# Comparing antibody variants against an alphaproteobacterial protein

The target is a virulence factor domain-containing protein from Alphaproteobacteria, possibly a single domain of it: MSDMTIIYWRDIPAQVRVGRGRRAARAVLPERFEQAIDRVAMRIGATDGDAYMAEWRDETVSCEGAPQQAADEKAAALDAAYDKERLKALIDNDGREPAAKG

The starting binder is an antibody Fv: VH: QVQLVQSGAEVKKPGASVKVSCKASGYDFSISPIHWVRQAPGQGLEWMGWILPGSGDTNYAQKVQGRVTMTADTSTSTAYMDLRSLRSDDTAVYYCARFSILYSRFVWGQGTTVTVSS VL: DIVMTQTPLSLSVTPGQPASISCKSSQSLLHKGKDRFFYWYLQKPGQPPQLLIYEAYLLASGVPDRFSGSGSGTDFTLKISRVEAEDVGIYYCMQALRQPLTFGQGTKVEIK

This is the structural model for those sequences.
């Protein structure tokens, strides 16, 4: 059992880490995720360091298996789940998931 | 892959201006900040400011405020740093850099040596 | 501005011996319980700076195990367990929590 941490800016994922050591397994999402974050930050004026930094958050869950493989698999799952259309919707909604409409 | 390629070395006299270019490739230039950092001979790194190329927004370090202009041409993916009223203590290697603070994607240009001598 | 203060400013080390560099910030760099925006860089002779450590203790890709980062808040340490010839250069701490981005003065590491 290891801890898996998913790092988000608002609701846009950026990185997956598994483990707690200084070589914690890490998987970085494709460049389009960082660029989605930057696009939202630019549009809403959050390029000020303090405002930009306030939006980073972690989500921690338990995971099993080899740490690097688990990180890579989760990053691939996030890559697939946050397709072009979903990222566009996040960008259009200031980096946040749209409110659910029942 | 992200690359930053800078213009060549410059020799200037005090009171002149210098304009250093930084051509970016491998990412969407318009939406990521370009930072400028300089290093005087035998000295440490000094942050000069950043530009967000798509909007033209800038933030300049106080020490160079009033003498620096950072611009970008998104059609050529090229950022520029223009430093005016040069003094001998502006002699330095000037770097452009694209920082990905959380992603740890730090790409530096190769550096541009600017020498200011009378 | 957050002031980053490194000690020592110069360090001469016999090959194979350990080295330790301290960095103190004028303000706490903790953000939501993490030092997410604290970094160590190495500038080898004639090269631009390269990332060694991010988030205070995480090794950047390709960085040897002999490097380690520790500390939190205002006090940070970089250690090299066995200095090798390729480790020669100037080491910088950096914070990106608040603008302007600020660097320590640098610590020049040389081989005796």
């Amino acid at each position: 059992m290891s801890d898996m941490t998913i790092i988000y800016w608002r609701d846009i994922p950026a990185q997956v880490r598994v483990g707690r050591g200084r070589r914690a397994a890490r998987a970085v999402l494709p460049e389009r995720f960082e660029q989605a974050i930057d696009r939202v930050a630019m549009r809403i004026g959050a390029t000020d360091g303090d405002a930009y930094m306030a939006e980073w958050r972690d989500e921690t869950v338990s995971c099993e298996g080899a740490p690097q493989q688990a990180a890579d698999e989760k990053a691939a799952a996030l890559d697939a789940a946050y397709d072009k259309e979903r990222l566009k919707a996040l960008i259009d909604n200031d980096g946040r998931e749209p409110a659910a409409k029942g | 892959q992200v690359q930053l390629v800078q213009s060549g070395a410059e020799v200037k006299k005090p009171g002149a201006s210098v304009k250093v270019s930084c051509k970016a490739s491998g990412y969407d230039f318009s939406i990521s900040p370009i930072h400028w950092v300089r290093q005087a001979p035998g000295q440490g790194l000094e942050w000069m400011g950043w530009i967000l190329p798509g909007s033209g927004d800038t933030n300049y370090a106080q020490k160079v405020q009033g003498r620096v202009t950072m611009t970008a041409d998104t059609s050529t993916s090229t950022a520029y740093m223009d430093l005016r009223s040069l003094r001998s203590d502006d002699t330095a290697v000037y770097y452009c850099a694209r920082f990905s603070i959380l992603y740890s994607r730090f790409v530096w240009g190769q550096g541009t040596t600017v020498t200011v001598s009378s | 501005d957050i002031v980053m203060t490194q000690t020592p400013l110069s360090l001469s080390v016999t090959p194979g011996q350990p080295a330790s560099i301290s960095c103190k910030s004028s303000q706490s760099l903790l953000h939501k319980g993490k030092d997410r925006f604290f970094y160590w860089y190495l500038q080898k002779p004639g090269q631009p700076p390269q990332l060694l450590i991010y988030e205070a203790y995480l090794l950047a890709s390709g960085v040897p195990d002999r490097f380690s980062g520790s500390g939190s808040g205002t006090d940070f340490t970089l250690k090299i367990s066995r200095v090798e010839a390729e480790d020669v250069g100037i080491y910088y701490c950096m914070q990106a929590l608040r603008q302007p981005l600020t660097f320590g003065q640098g610590t020049k590491v040389e081989i005796k």

The site spans a helical face of the target, with acidic E31, E34 and D38 near hydrophobic M42, and strands carrying Q15, R17, R26, W56 and D58. Target M53 and a loop bearing R22 and R23 also take part.

HC and LC mark the antibody's heavy and light chains, each numbered sequentially. Every structure here is computed, and every statement about binding is a prediction from a modeled interface, with nothing measured. Each mutant is compared with the reference, the best design so far.

1. Q: What do HC Y27A in CDR-H1 and HC S104D in CDR-H3 do together? A: Predicted affinity holds about level, and the start remains the reference. HC Y27 only grazes target E31 and Q35, so alanine has little to give up. HC 104 trades a faint contact with target R26 for one with Q15. Elsewhere, HC I101 settles against target W56, while polar links to target E31, E34 and R39 disappear.

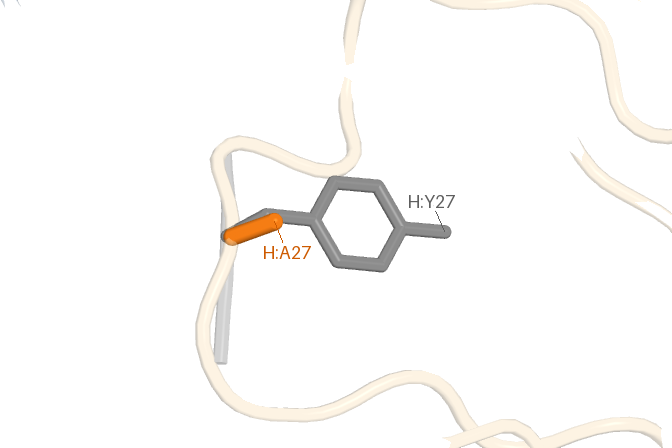
HC Y27A, with the old binder laid onto the new pose, the old side chain gray and the new one orange; target residues, blue in close-ups, are too distant to appear. Here and below, any dashes link polar atoms that lie close in one sampled model; a bond that most other predictions lack is treated as absent in the text.

2. Q: What happens with HC F99Y in CDR-H3? A: Predicted affinity rises, and this mutant becomes the reference. Neither ring keeps a lasting contact with the target, so the effect is probably indirect. Nearby HC I101 now rests against target E34, I37 and W56, although polar links to target E31, E34 and R39 are lost. The added hydroxyl may change how the loop sits.

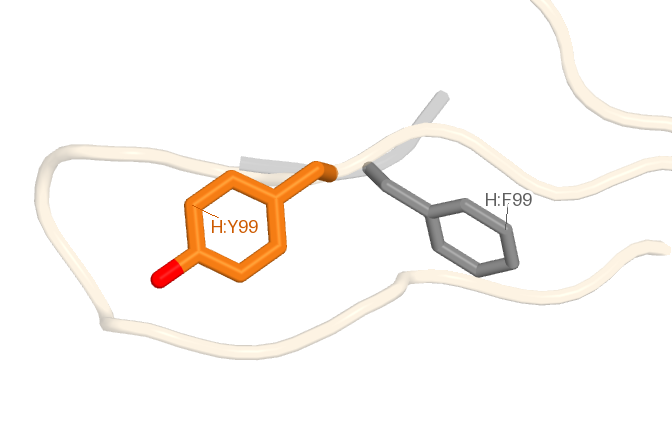
HC F99Y, with no target residue near enough to be drawn.

3. Q: How does HC S104R fare? A: Predicted affinity falls sharply. In the reference, this serine hydrogen-bonds to target Q15 and R17. The mutant cannot be placed reliably, so its contacts are unknown, but a long, positive side chain plausibly fits poorly beside target R17.

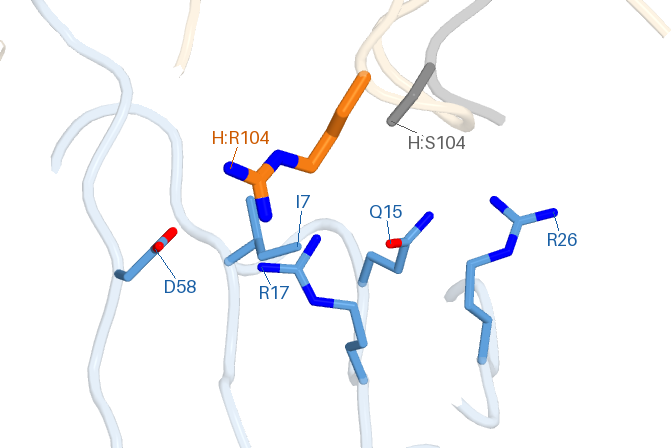
HC S104R with target I7, Q15, R17, R26 and D58.

4. Q: What about HC D28S in CDR-H1 with HC R98Y in CDR-H3? A: The pair lowers predicted affinity. HC R98 forms salt bridges with target E34 and D38, whereas tyrosine offers only a hydrogen bond to E34. HC I101 and L102 also lose their backbone bonds to target E34. HC 28 goes from brushing target Q35 to a backbone bond with E31, and HC S32 bonds to target D38. Removing a positive charge from this acidic patch is a likely cost, though it is not tested alone.

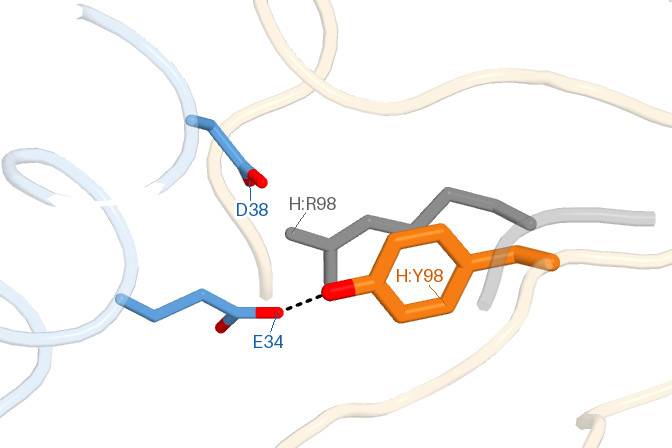
HC R98Y with target E34 and D38.

5. Q: What follows from HC G26R in CDR-H1 and HC Y103I in CDR-H3? A: Predicted affinity falls. HC 26 only skims target E31 as either residue. The HC Y103 ring lies against target V28, while the shorter isoleucine scarcely reaches V28 or Q15. Other contacts with target A14, D38 and T47 go too. Looser CDR-H3 packing may be responsible, but either substitution could contribute.

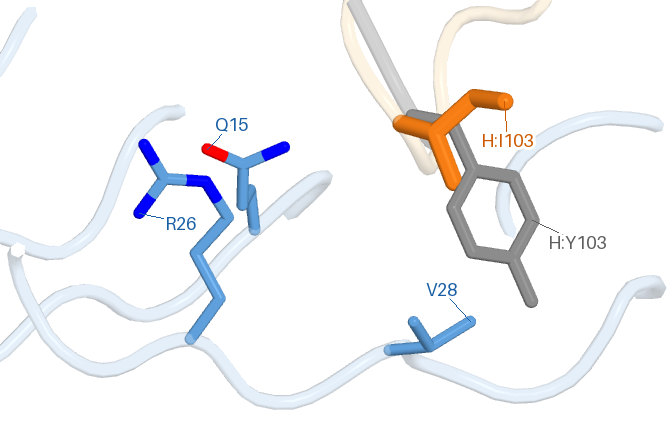
HC Y103I with target Q15, R26 and V28.

6. Q: What does HC S32A do in CDR-H1? A: Without the hydroxyl, predicted affinity falls. Serine and alanine both make only marginal contact with target D38, and HC I101 gains packing against target Y52. The contacts do not explain this result.

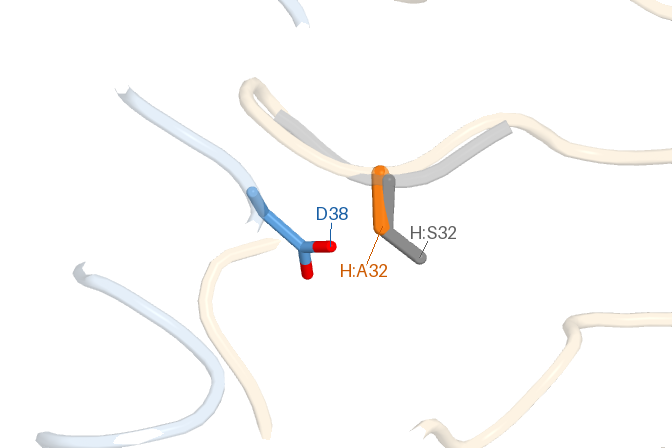
HC S32A with target D38.

7. Q: How do LC Y57K and LC L59D, both in CDR-L2, compare with the reference? A: Predicted affinity is lower. LC Y57 leans on target R22, which lysine hardly meets. LC L59 lies against target R22 and R23 and pairs backbone to backbone with R22. Aspartate adds a salt bridge to target R22 and a backbone bond to R26, but loses that pairing and the R23 packing. Close fit may matter more here than charge matching, though the new lysine could also be unwelcome near arginines.

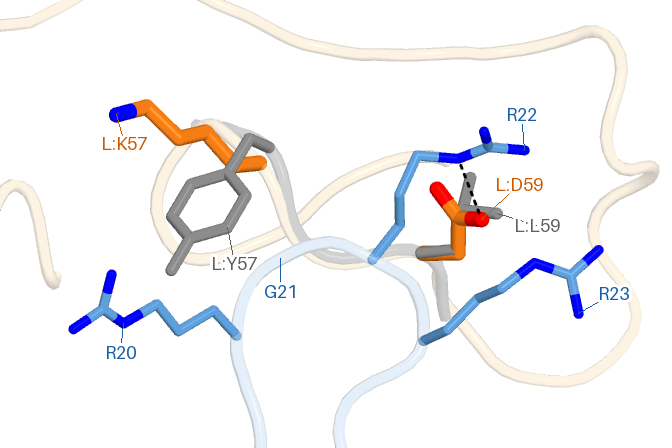
LC L59D and LC Y57K with target R20, G21, R22 and R23.

8. Q: What comes of HC Y103W with LC L59S? A: A large fall in predicted affinity. Tryptophan keeps the contact with target V28 and adds R26. Serine, however, gives up leucine's packing and backbone bond at the target's R22–R23 loop, and LC Y57 and V63 lose contacts there too. That loosened grip is a plausible cause, although the bulkier tryptophan cannot be cleared.

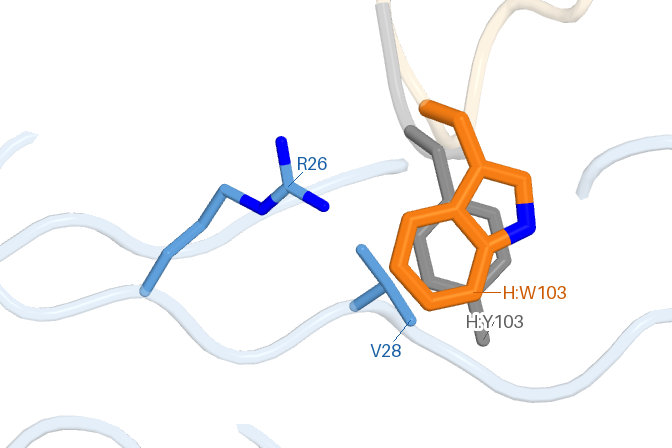
HC Y103W with target R26 and V28.

9. Q: What about HC L102V in CDR-H3 with LC R36T in CDR-L1? A: Predicted affinity falls steeply. HC L102 nestles among target A14, V28 and E34, with backbone bonds to Q15 and E34. LC R36, though near the like-charged target R17, rests on W56 and forms a salt bridge with D58. Shorter, branched side chains might not reach these partners, but the mutant yields no dependable structure to check.

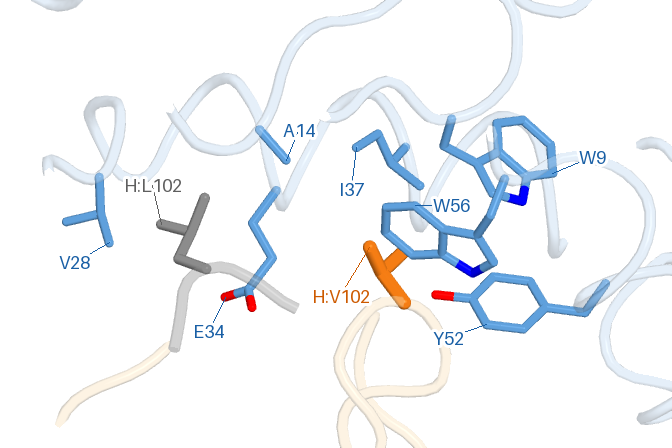
HC L102V laid onto the earlier design's pose, with target W9, A14, V28, E34, I37, Y52 and W56.

10. Q: Where does HC Y103R plus LC H31Y in CDR-L1 land? A: Below the reference in predicted affinity. LC 31 sits against target A54 with either ring. HC 103 exchanges its packing on target V28 for a glancing contact with E31, HC L102 also leaves target V28, and HC S104 loses its bond to target Q15. Arginine seems a poor partner for the hydrophobic valine, though its effect is not isolated.

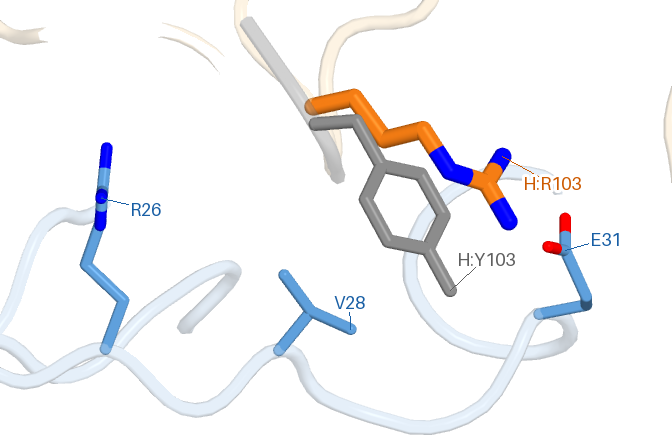
HC Y103R with target R26, V28 and E31.

11. Q: What is the effect of LC E55D in CDR-L2? A: Predicted affinity is essentially unchanged, and the reference stays. The shorter acid keeps the salt bridge to target R17, which suggests that either length will serve. Among other shifts, LC R36 moves its packing from target W56 to I7.

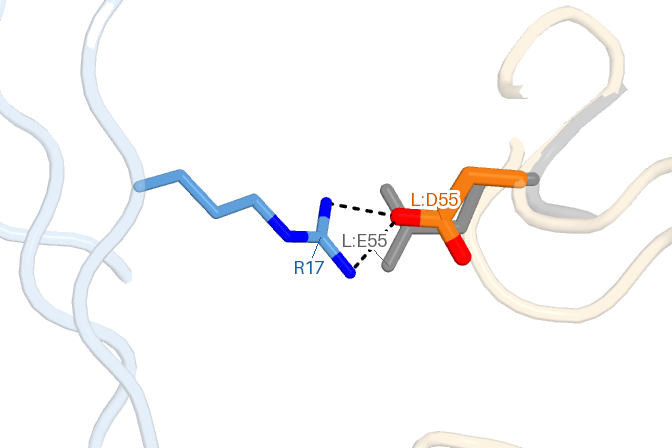
LC E55D with target R17.

12. Q: How do HC G26E and HC S104A fare together? A: Predicted affinity falls. HC 26 loses its slight contact with target E31, and alanine lacks the hydroxyl to match serine's bonds to target Q15 and R17. Packing on target Q35, M42 and T47 is lost, while contacts appear at D50, M53 and W56. The cost could lie with the alanine or with placing glutamate near an acidic helix.

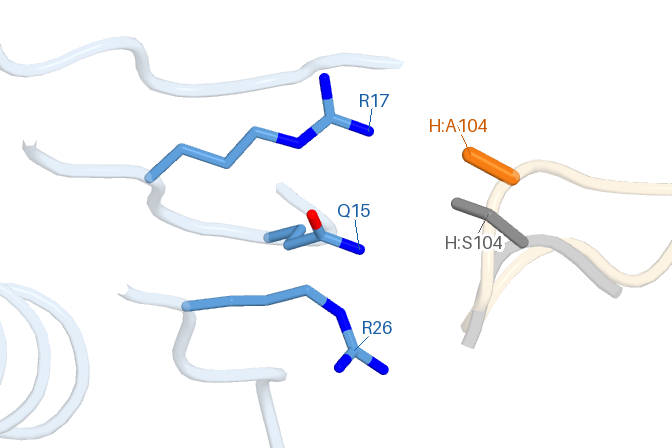
HC S104A with target Q15, R17 and R26.

13. Q: What does HC S100K do in CDR-H3? A: It lowers predicted affinity. Serine only brushes target E34, while lysine forms salt bridges with E31 and E34. However, HC L102 loses its backbone bond to target E34, and HC S104 its bond to target Q15. The new charge pairs may not repay the disturbance to the loop.

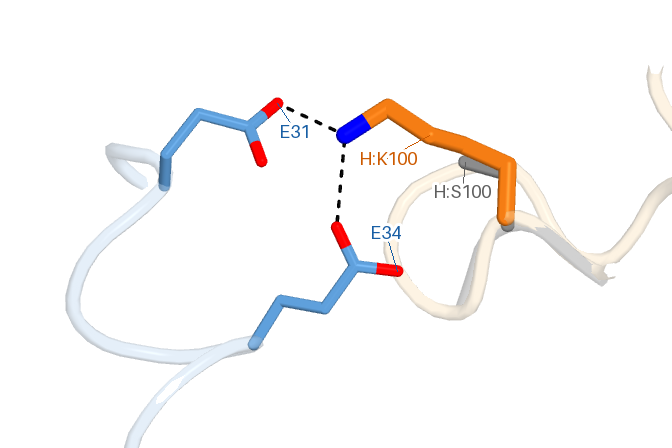
HC S100K with target E31 and E34.

14. Q: What happens with HC L102T plus LC A96I in CDR-L3? A: Predicted affinity rises, and both substitutions enter the reference. Threonine gives up leucine's contacts with target A14 and Q15 but keeps the V28 packing and the backbone bond to E34. It adds a further hydrogen bond to target E34 and a backbone bond to R26. LC I96 presses against target M53, which alanine hardly reaches. A hydroxyl beside an acid and added hydrophobic bulk beside methionine could both help.

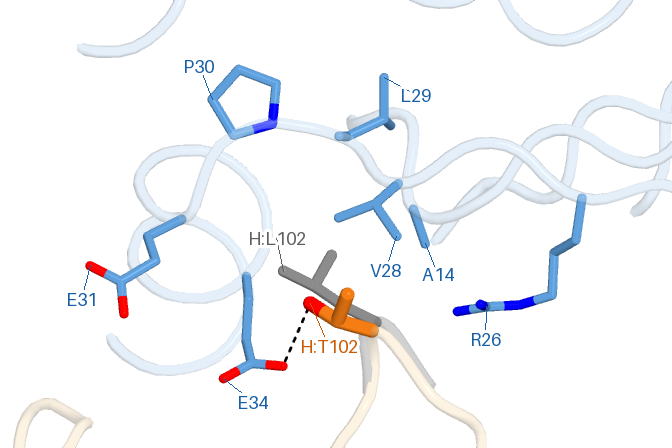
HC L102T with target A14, R26, V28, L29, P30, E31 and E34.

15. Q: What about HC S55N in CDR-H2 with LC Y54Q in the framework? A: With this pair, predicted affinity rises, giving a new reference. HC 55, previously without a stable contact, now lies against target M42. LC Y54 only skirts target R17 and R26, whereas glutamine's flexible amide can accept a hydrogen bond and links to R26. HC T102 loses its own backbone bond to that arginine. Either substitution may carry the gain.

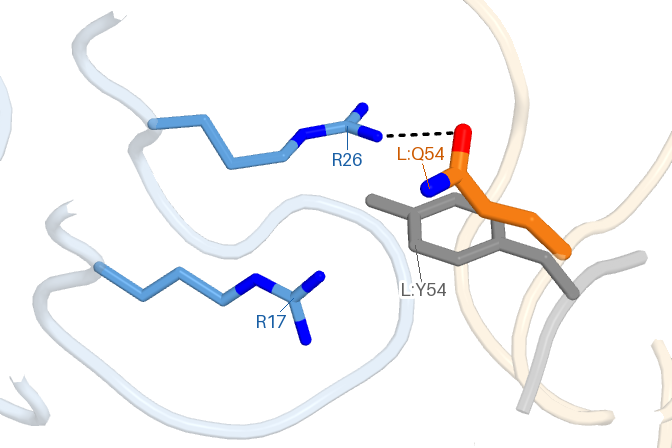
LC Y54Q with target R17 and R26.

16. Q: How does HC S104G compare? A: Predicted affinity stays about the same, so serine is kept. Glycine loses the hydrogen bond to target Q15, but the HC I101 backbone picks up that partner. Serine's bond appears to be replaceable.

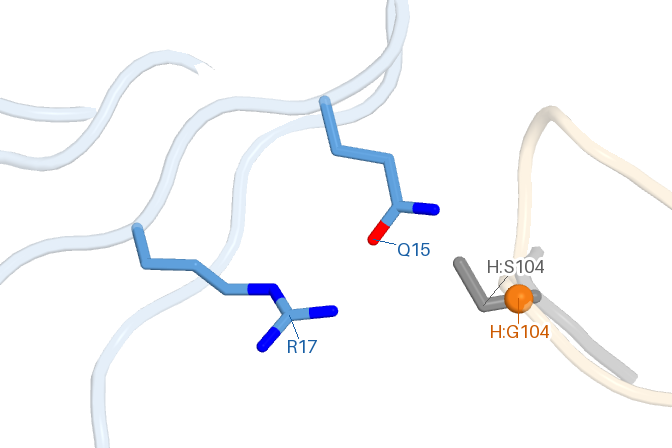
HC S104G with target Q15 and R17.

17. Q: What results from HC S104R with LC Y57H? A: Predicted affinity falls a long way. LC 57 only grazes target R22 before and after. HC R104 reaches target I7 but loses serine's bond to Q15 and brings its charge close to R17. Since HC S104R alone also causes a steep fall in an earlier reference, repulsion and crowding there are the likely reasons.

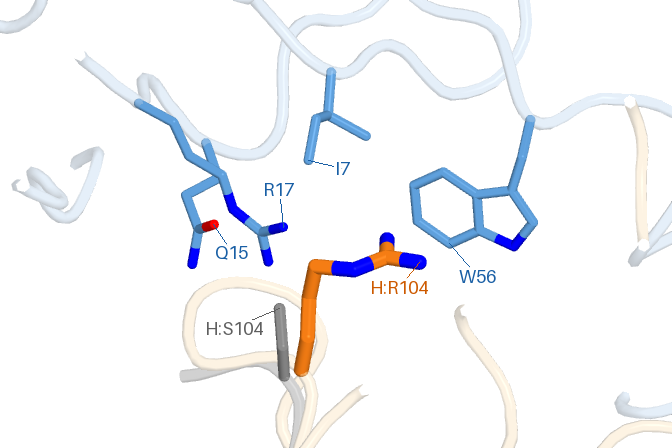
HC S104R with target I7, Q15, R17 and W56.

18. Q: What does HC I31M do in CDR-H1? A: Predicted affinity falls. Isoleucine sits against target Q35, D38 and M42, while methionine rests on R39 instead. LC Q99 also loses its packing on target D48. The compact, branched side chain seems to fit this helix better than a long, flexible one.

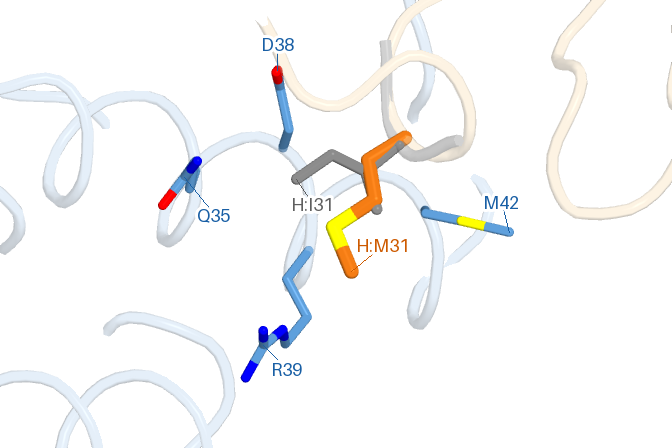
HC I31M with target Q35, D38, R39 and M42.

The best design overall is mutant 15, with predicted affinity far above the start and a confidently modeled interface. It carries HC S55N, F99Y and L102T, together with LC Y54Q and A96I.

Its sequence is: VH: QVQLVQSGAEVKKPGASVKVSCKASGYDFSISPIHWVRQAPGQGLEWMGWILPGNGDTNYAQKVQGRVTMTADTSTSTAYMDLRSLRSDDTAVYYCARYSITYSRFVWGQGTTVTVSS VL: DIVMTQTPLSLSVTPGQPASISCKSSQSLLHKGKDRFFYWYLQKPGQPPQLLIQEAYLLASGVPDRFSGSGSGTDFTLKISRVEAEDVGIYYCMQILRQPLTFGQGTKVEIK

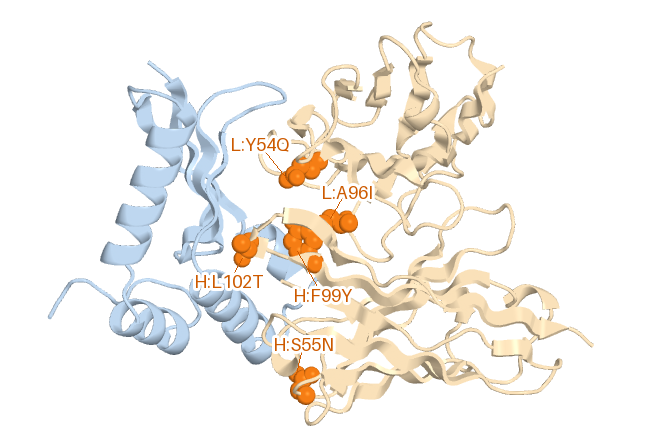
The whole final complex, with the target pale blue, the binder pale orange and side chains that differ from the start as orange spheres.

Along the target's acidic helix, the predictions favor a positive HC R98 facing target E34 and D38, with branched hydrophobic side chains at HC I31 and I101. They prefer tyrosine at HC 99, apparently for an indirect effect, and retain HC Y103 against target V28. HC T102 bonding to target E34 and LC I96 against target M53 are favored as a pair. So are HC N55 at target M42 and LC Q54 at target R26.

On the light chain, the favored models also keep hydrophobic LC L59 on the target's R22–R23 loop, an acid at LC 55 opposite target R17, and positive LC K34 and R36 near target D58.

The predictions argue most clearly against arginine at HC 104, where serine or glycine suits the space beside target R17. They also disfavor HC I31M, S32A and S100K. Every mutant replacing HC R98, HC Y103, LC R36 or LC L59 loses predicted affinity, although each carries a second substitution. An added salt bridge is not enough in these models if the surrounding packing and backbone hydrogen bonds suffer.